The chemical problem at this site on a MerR family transcriptional regulator from Lactobacillales is how to cover a largely hydrophobic surface of helices and loops while accommodating the charged side chains scattered across it. The binder is a nanobody, numbered sequentially along its chain.

Target sequence: MIIDIALLKKMSVSIGEAANITGVPIRKLRYWEDKHIIQSVDEGLNKTRKFDYYEIKKIILIKELLDEGYTLEKAAEKVAIRIKNLQEAFDKMEQSQKEEPSSD

Starting nanobody: QVKLQESGGGLVQPGGSLRLSCASSVPNFKDYIMGWYRQAPGKQRELVAGIDEFGTTVYADSVKGRFTISRDDAKNTVFLQMNSLTTEDTAVYYCNAIFLTPYGPDAYWGQGTQVTVSS

This is the structural model for those sequences.
């Protein structure tokens, strides 16, 4: 079974698009970025600030925890652990596919 | 048990159009990341287009402006509209679904549909 993990890294959106997707206002997203809770990357020739698939999932999860009554600090901490574990699972699977690629 | 089934392939002349469909029986289709891949004889399978659960799309450079991926979550179907076809688009086209489980990511692949662009 082949999973194209690189696809997830290619899916990225602007801060305005992220706000529309997640329902979190741009001003809050900028604040979370300033606090290093979320992070963007530069893409393209114009170095446009983009948030990848993982960052969008992070924003959604943080919002859900805030709605449950967690502080931003505690929500960010819980989500960071969950996203790190997810990224490690993807990275291990990607590495396994490169070292011992299965025949289709 | 087949979870993804492609259709809409066939023989078409250069400059023509085809629309591929991928019908899904996966649970919670709206939460899946869907993709179209293709594999020509003697070549590696390559990404053609992808669409995530939020509607974010990505395209291979070779198909940008000619192909459009879309999804209909009510019908559990993903589409690939293929315009301005050339012989270089000849390949088996595969549908793919990526989803997250508590134990990490997993995926389904379709069986593929042949697209042949020839005079």
């Amino acid at each position: 079974m082949i999973i194209d993990i690189a696809l997830l890294k290619k899916m990225s959106v602007s801060i305005g698009e992220a706000a529309n997707i997640t329902g979190v206002p741009i001003r809050k997203l900028r604040y979370w970025e300033d606090k290093h809770i979320i992070q963007s990357v530069d893409e393209g020739l114009n170095k446009t600030r983009k948030f990848d698939y993982y960052e969008i999932k992070k924003i959604i999860l943080i919002k859900e925890l805030l709605d449950e009554g967690y502080t931003l600090e505690k929500a960010a901490e819980k989500v960071a652990i969950r996203i790190k574990n997810l990224q490690e699972a993807f990275d291990k699977m990607e590495q396994s596919q490169k070292e011992e690629p299965s025949s289709d | 048990q087949v979870k993804l089934q492609e259709s809409g392939g066939g023989l078409v002349q250069p400059g023509g159009s085809l629309r591929l469909s991928c019908a899904s029986s996966v649970p919670n289709f709206k939460d899946y990341i869907m993709g179209w891949y293709r594999q020509a004889p003697g070549k590696q399978r390559e990404l053609v287009a992808g669409i995530d659960e939020f509607g974010t799309t990505v395209y291979a450079d070779s198909v940008k402006g000619r192909f459009t991926i879309s999804r209909d979550d009510a019908k559990n179907t993903v589409f690939l509209q293929m315009n301005s076809l050339t012989t270089e688009d000849t390949a088996v086209y595969y549908c793919n679904a990526i989803f997250l489980t508590p134990y990490g990511p997993d995926a389904y692949w379709g069986q593929g549909t042949q697209v042949t662009v020839s005079s």

All structures and outcomes here are computed rather than measured, with each effect judged from a predicted interface.

At the start, the binder's CDR2 sets Phe54 against target Ile21, Tyr53, Ile56, Lys57 and Ile60. Binder Glu53 hydrogen-bonds to target Tyr53 and forms a salt bridge with Lys57, while binder Ile33, Asp52, Thr56 and Val58 surround target Met11. CDR3 reaches target Leu86, Phe90 and Met93, and the framework meets the target's N-terminal segment.

## Mutant 1: Ala107→Pro

Ala107→Pro in CDR3: probable large impairment of predicted binding. Alanine rests against target Ile3, whereas the proline mutant cannot be placed reliably on the target. Proline removes a backbone NH and restricts the chain, which may distort the base of the loop.

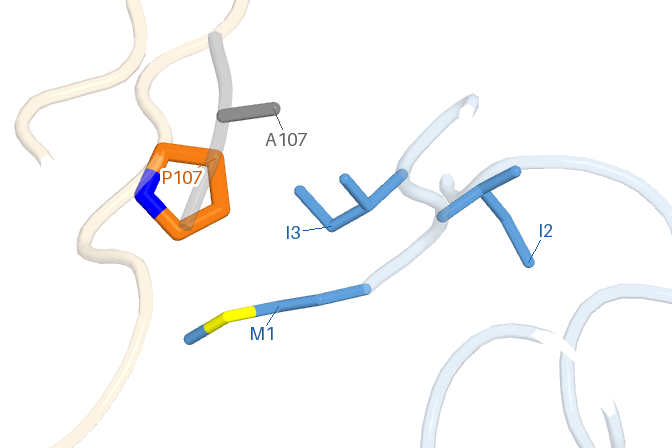
Binder Ala107→Pro beside target Met1, Ile2 and Ile3, with the old side chain gray, the new one orange and target residues blue. Here and below, any dashes link polar atoms that lie close in one sampled model; the text counts only contacts that most of the models share.

## Mutant 2: Phe54→Val

After Phe54→Val in CDR2, the binder is predicted to bind far more loosely. No dependable complex emerges. Valine is hydrophobic but short, and presumably cannot span the patch that the ring covers between target Ile21, Tyr53 and Ile60.

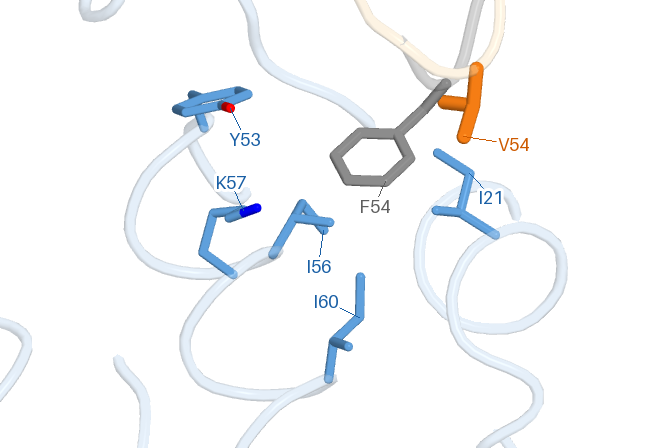
Phe54→Val, laid onto the earlier pose, with target Ile21, Tyr53, Ile56, Lys57 and Ile60.

## Mutant 3: Gly50→Phe

Relative to the running best, Gly50→Phe in CDR2 greatly weakens the modelled association. Glycine only grazes target Leu7 and Met11, and the mutant's placement is uncertain. The gap there may be too small for a ring.

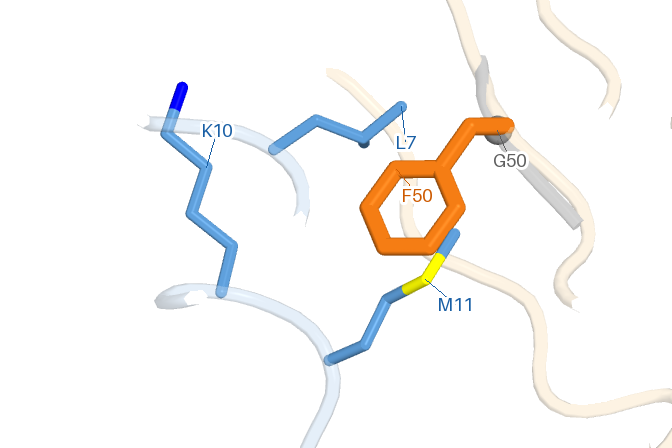
Gly50→Phe, laid onto the earlier pose, with target Leu7, Lys10 and Met11.

## Mutant 4: Thr56→Glu

Swapping in Thr56→Glu in CDR2 is expected to leave a much weaker binder. Threonine lies against target Met11 and Val13, while glutamate yields no trustworthy arrangement. The cost of stripping water from a carboxylate beside these nonpolar residues is a plausible cause.

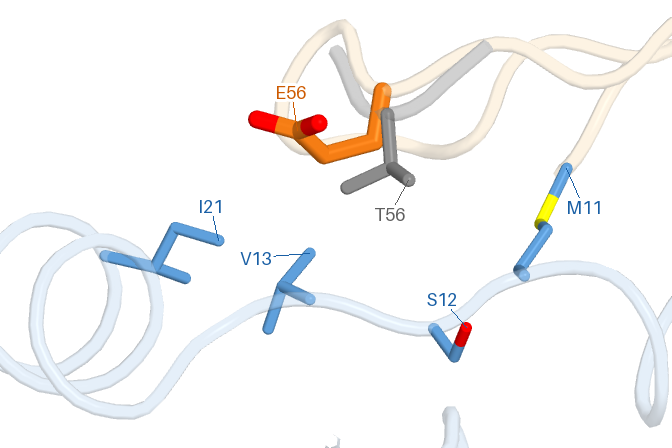
Thr56→Glu with target Met11, Ser12, Val13 and Ile21.

## Mutant 5: Gly50→Leu and Phe54→Trp

Carrying Gly50→Leu and Phe54→Trp, the modelled complex appears far less stable than the running best. Both add bulk, one near target Leu7 and Met11, the other at the patch around target Ile21. Crowding is possible, but the mutant has no reliable geometry and the two effects cannot be separated.

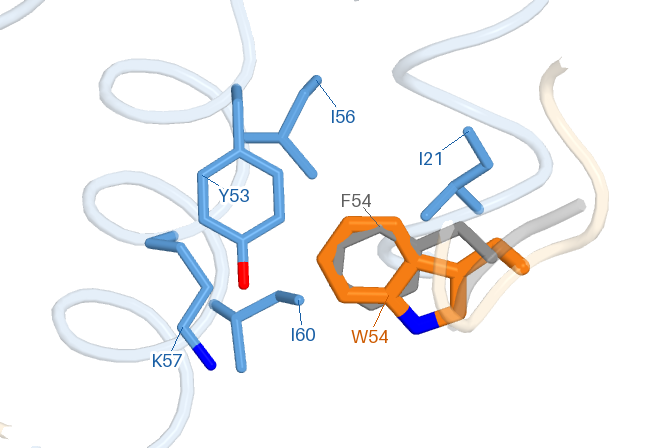
Phe54→Trp, laid onto the earlier pose, with target Ile21, Tyr53, Ile56, Lys57 and Ile60.

## Mutant 6: Ile98→Leu

Ile98→Leu in CDR3: probable improvement in predicted binding. Isoleucine merely brushes target Ile3, Asp4 and Leu7. Leucine settles against target Leu8, which binder Ile33 gives up. Moving the branch one carbon outward may let the same nonpolar volume fit better. This mutant replaces the start as the running best.

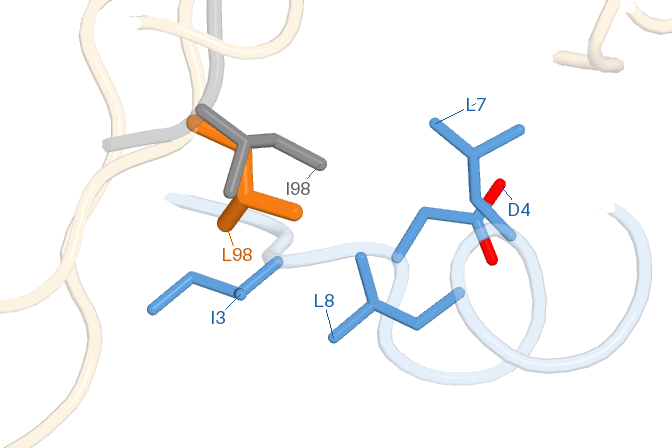
Ile98→Leu with target Ile3, Asp4, Leu7 and Leu8.

## Mutant 7: Pro105→Ala

After Pro105→Ala in CDR3, the binder is predicted to bind tighter. Proline touches target Ile3, Ala89, Phe90 and Met93, and alanine keeps only Phe90, so the contacts do not explain the gain. A less constrained loop is one possibility. Ala105 is carried forward with Leu98.

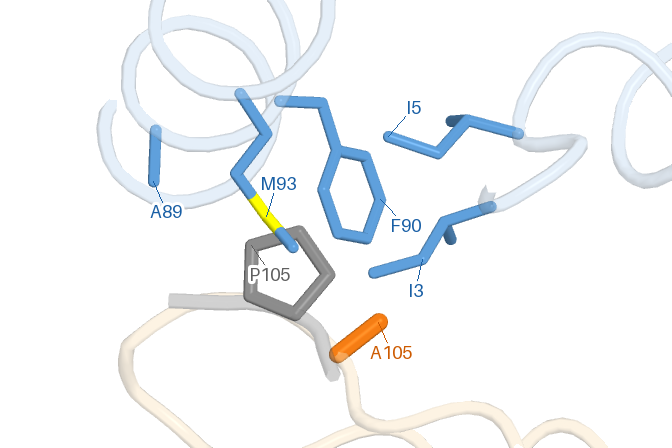
Pro105→Ala with target Ile3, Ala89, Phe90 and Met93.

## Mutant 8: Thr56→Ile

Relative to the running best, Thr56→Ile sharply weakens the computed association. Isoleucine retains target Met11 and Val13 and also reaches target Ile21 and Ile56. Elsewhere, binder Ala107 gains target Met1 and binder Ala105 loses target Phe90. The wider contact does not pay off, perhaps because the larger side chain shifts how the binder sits.

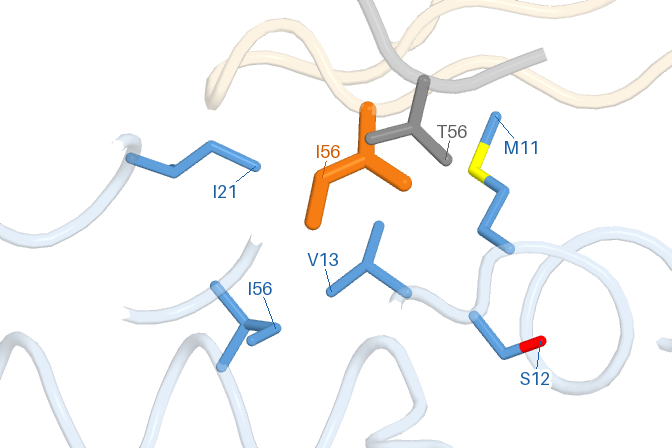
Thr56→Ile with target Met11, Val13, Ile21 and Ile56.

## Mutant 9: Asp52→Ala and Pro102→His

Swapping in Asp52→Ala in CDR2 and Pro102→His in CDR3 is expected to leave a weaker binder. Alanine keeps aspartate's contacts with target Met11 and Tyr53, and histidine meets target Arg82 where proline skimmed Leu86. Binder Phe54 loses target Lys57 and Ile60, which may account for the decline, though either replacement could be responsible.

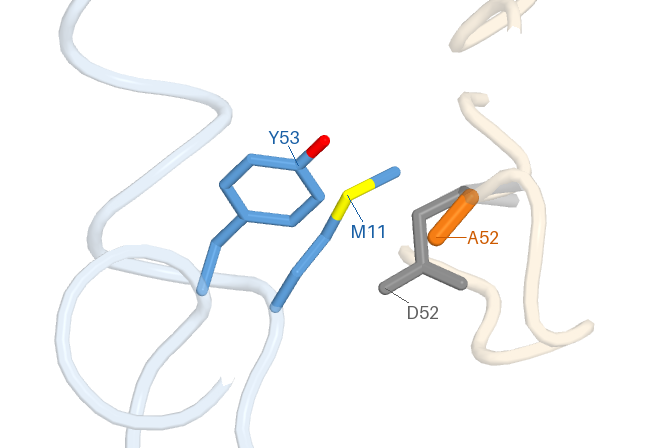
Asp52→Ala with target Met11 and Tyr53.

## Mutant 10: Asp52→Asn

Carrying Asp52→Asn, the predicted complex appears less stable than the running best. The neutral amide stays on target Met11 but loses Tyr53. Since the side chains are similar in size, charge or hydrogen-bonding pattern may matter to how CDR2 sits.

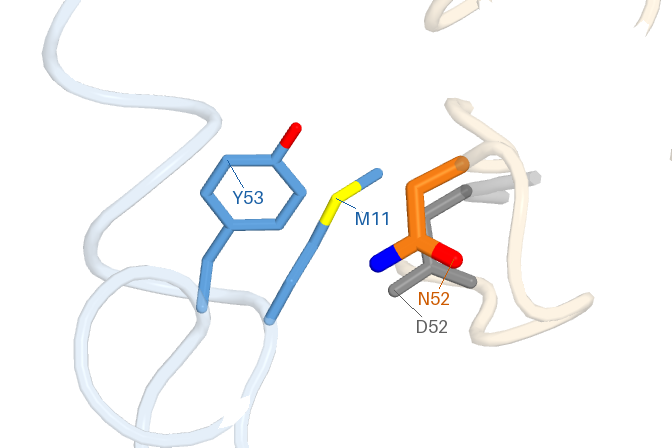
Asp52→Asn with target Met11 and Tyr53.

## Mutant 11: Asp52→Asn and Gly104→Lys

Asp52→Asn with Gly104→Lys in CDR3: probable improvement in predicted binding. Here Asn52 keeps both target Met11 and Tyr53. Glycine lightly touches target Leu86, Ala89, Phe90 and Met93, while lysine only grazes Ala89. Binder Tyr37 gains target Ile3 and moves its hydrogen bond to the backbone of Asp4, and binder Arg45 reaches target Met1. Binder Leu100 and Ala105 lose target Tyr53 and Phe90, respectively.

Because Asn52 alone is unfavorable, Lys104 seems to make the difference in this pairing, perhaps indirectly by reshaping the loop. Both replacements join the running best.

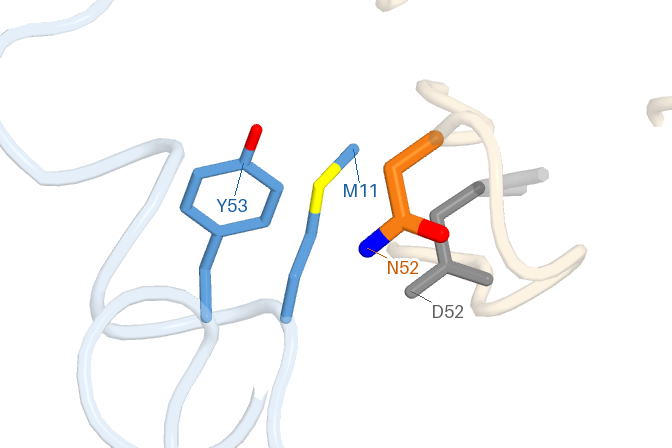
Asp52→Asn in the double mutant, with target Met11 and Tyr53.

## Mutant 12: Ala105→Glu

After Ala105→Glu, the binder is predicted to bind more loosely. Glutamate keeps target Met93 but loses Ala89, and binder Leu98 and Leu100 leave target Phe90 and Leu86, respectively. Binder Ile33 trades target Met11 for Leu8, and binder Val58 gains target Leu7. The charge may push CDR3 off this nonpolar helix face.

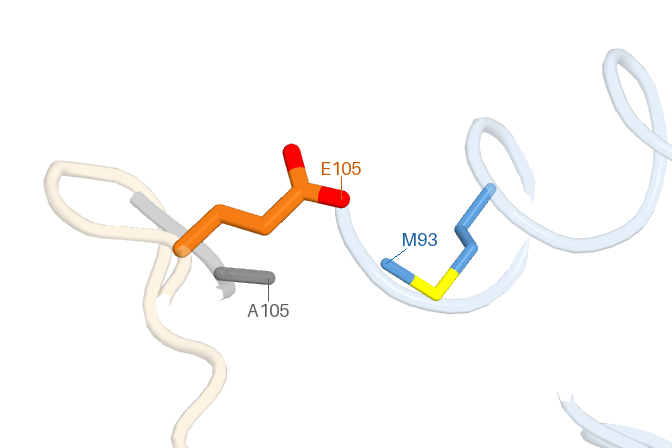
Ala105→Glu with target Met93, the old binder laid onto the new pose.

## Mutant 13: Pro102→Arg

Relative to the running best, Pro102→Arg greatly weakens the predicted association. Proline rests on target Leu86, whereas arginine lies against target Arg82, where repulsion between positive charges is the likely penalty. The contacts recently gained by binder Tyr37 and Arg45 also vanish, and new ones at binder Leu100, Ala105 and Trp109 do not compensate.

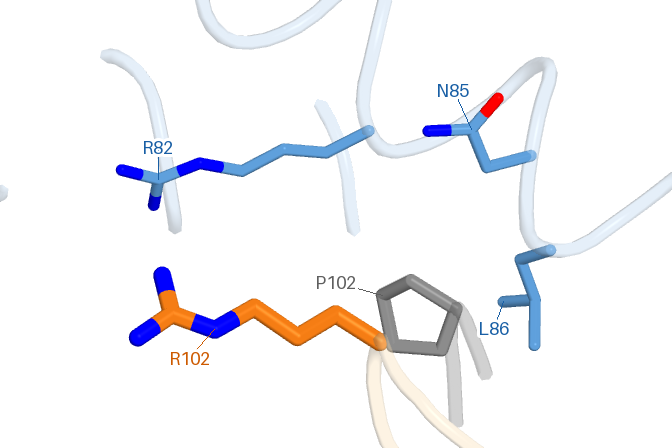
Pro102→Arg with target Arg82, Asn85 and Leu86.

## Mutant 14: Thr56→Ala

Swapping in Thr56→Ala is expected to leave a much weaker binder. Alanine holds target Met11 but no longer reaches Val13. Contacts reshuffle elsewhere, with gains at target Leu7, Leu8 and Asn85 and losses at Lys10, Met11 and Phe90. Alanine may be too small to seat CDR2 as threonine does.

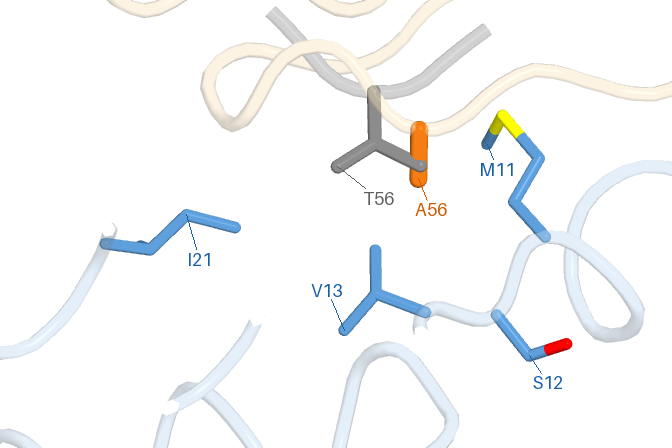
Thr56→Ala with target Met11, Ser12, Val13 and Ile21.

## Mutant 15: Pro102→Glu

Carrying Pro102→Glu, the modelled complex appears about as stable as the running best. Glutamate exchanges target Leu86 for contact with Asn85 and a salt bridge to Arg82, while binder Leu100 loses target Ala89. The ion pair may only just repay desolvation and lost packing. Pro102 stays.

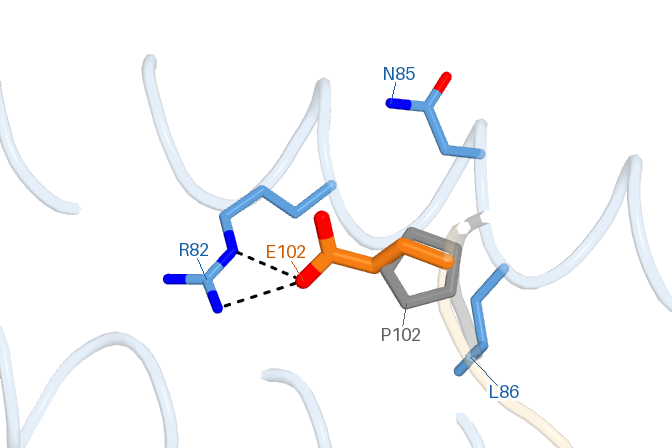
Pro102→Glu with target Arg82, Asn85 and Leu86.

## Mutant 16: Thr56→Leu and Tyr103→Glu

Thr56→Leu with Tyr103→Glu in CDR3: probable large impairment of predicted binding. Leucine keeps target Val13 but trades Met11 for Ile21. Glutamate forms a salt bridge with target Arg82, whereas tyrosine hardly reached Ala89. Among other shifts, binder Asn52 loses target Tyr53 and binder Pro102 loses target Leu86. The other results at position 56 cast suspicion on leucine, but it is not tested alone.

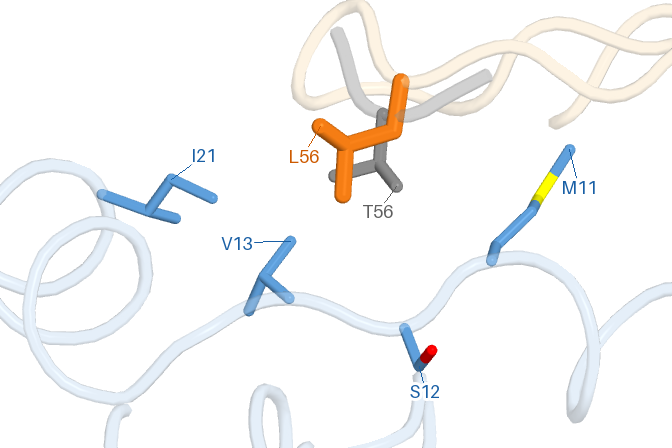
Thr56→Leu with target Met11, Ser12, Val13 and Ile21.

## What the predictions favor

The overall best is mutant 11, which carries Asp52→Asn, Ile98→Leu, Gly104→Lys and Pro105→Ala. Its interface is confidently modelled, and it is predicted to bind far better than the start.

Final nanobody: QVKLQESGGGLVQPGGSLRLSCASSVPNFKDYIMGWYRQAPGKQRELVAGINEFGTTVYADSVKGRFTISRDDAKNTVFLQMNSLTTEDTAVYYCNALFLTPYKADAYWGQGTQVTVSS

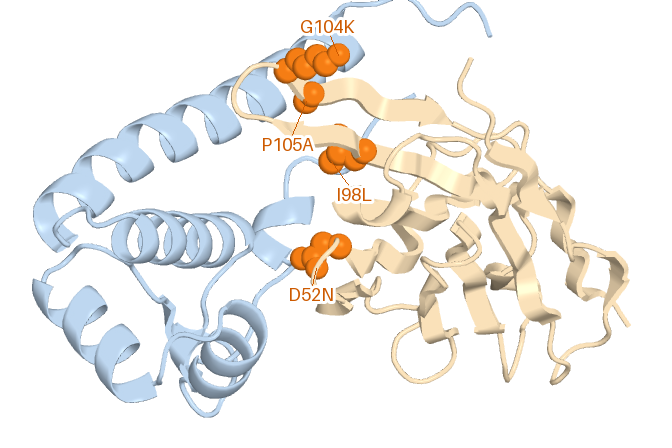
The final complex, with the target pale blue, the binder pale orange and side chains that differ from the start as orange spheres.

In CDR2, the predictions favor Phe54 on the hydrophobic patch around target Ile21 and Ile60, and threonine at 56 against target Met11 and Val13. Smaller, larger and charged substitutes for Thr56 all fare much worse, suggesting that its size, and possibly its hydroxyl, matters. Binder Glu53 pairs with target Lys57, and framework Tyr37, Arg45, Leu47 and Trp109 hold the target's N-terminal segment, though none of these is varied.

In CDR3, they favor nonpolar Leu98, Leu100 and Ala105 facing the target helix from Leu86 to Met93, with Leu98 now on target Phe90 and Met93. Binder position 102 accepts proline or glutamate, and Asn52 is supported only alongside Lys104.

They disfavor bulk at binder position 50, proline at 107, carboxylates against nonpolar patches and positive charge beside target Arg82. An added contact or salt bridge does not by itself improve predicted binding, so each is best weighed against what the rest of the interface gives up.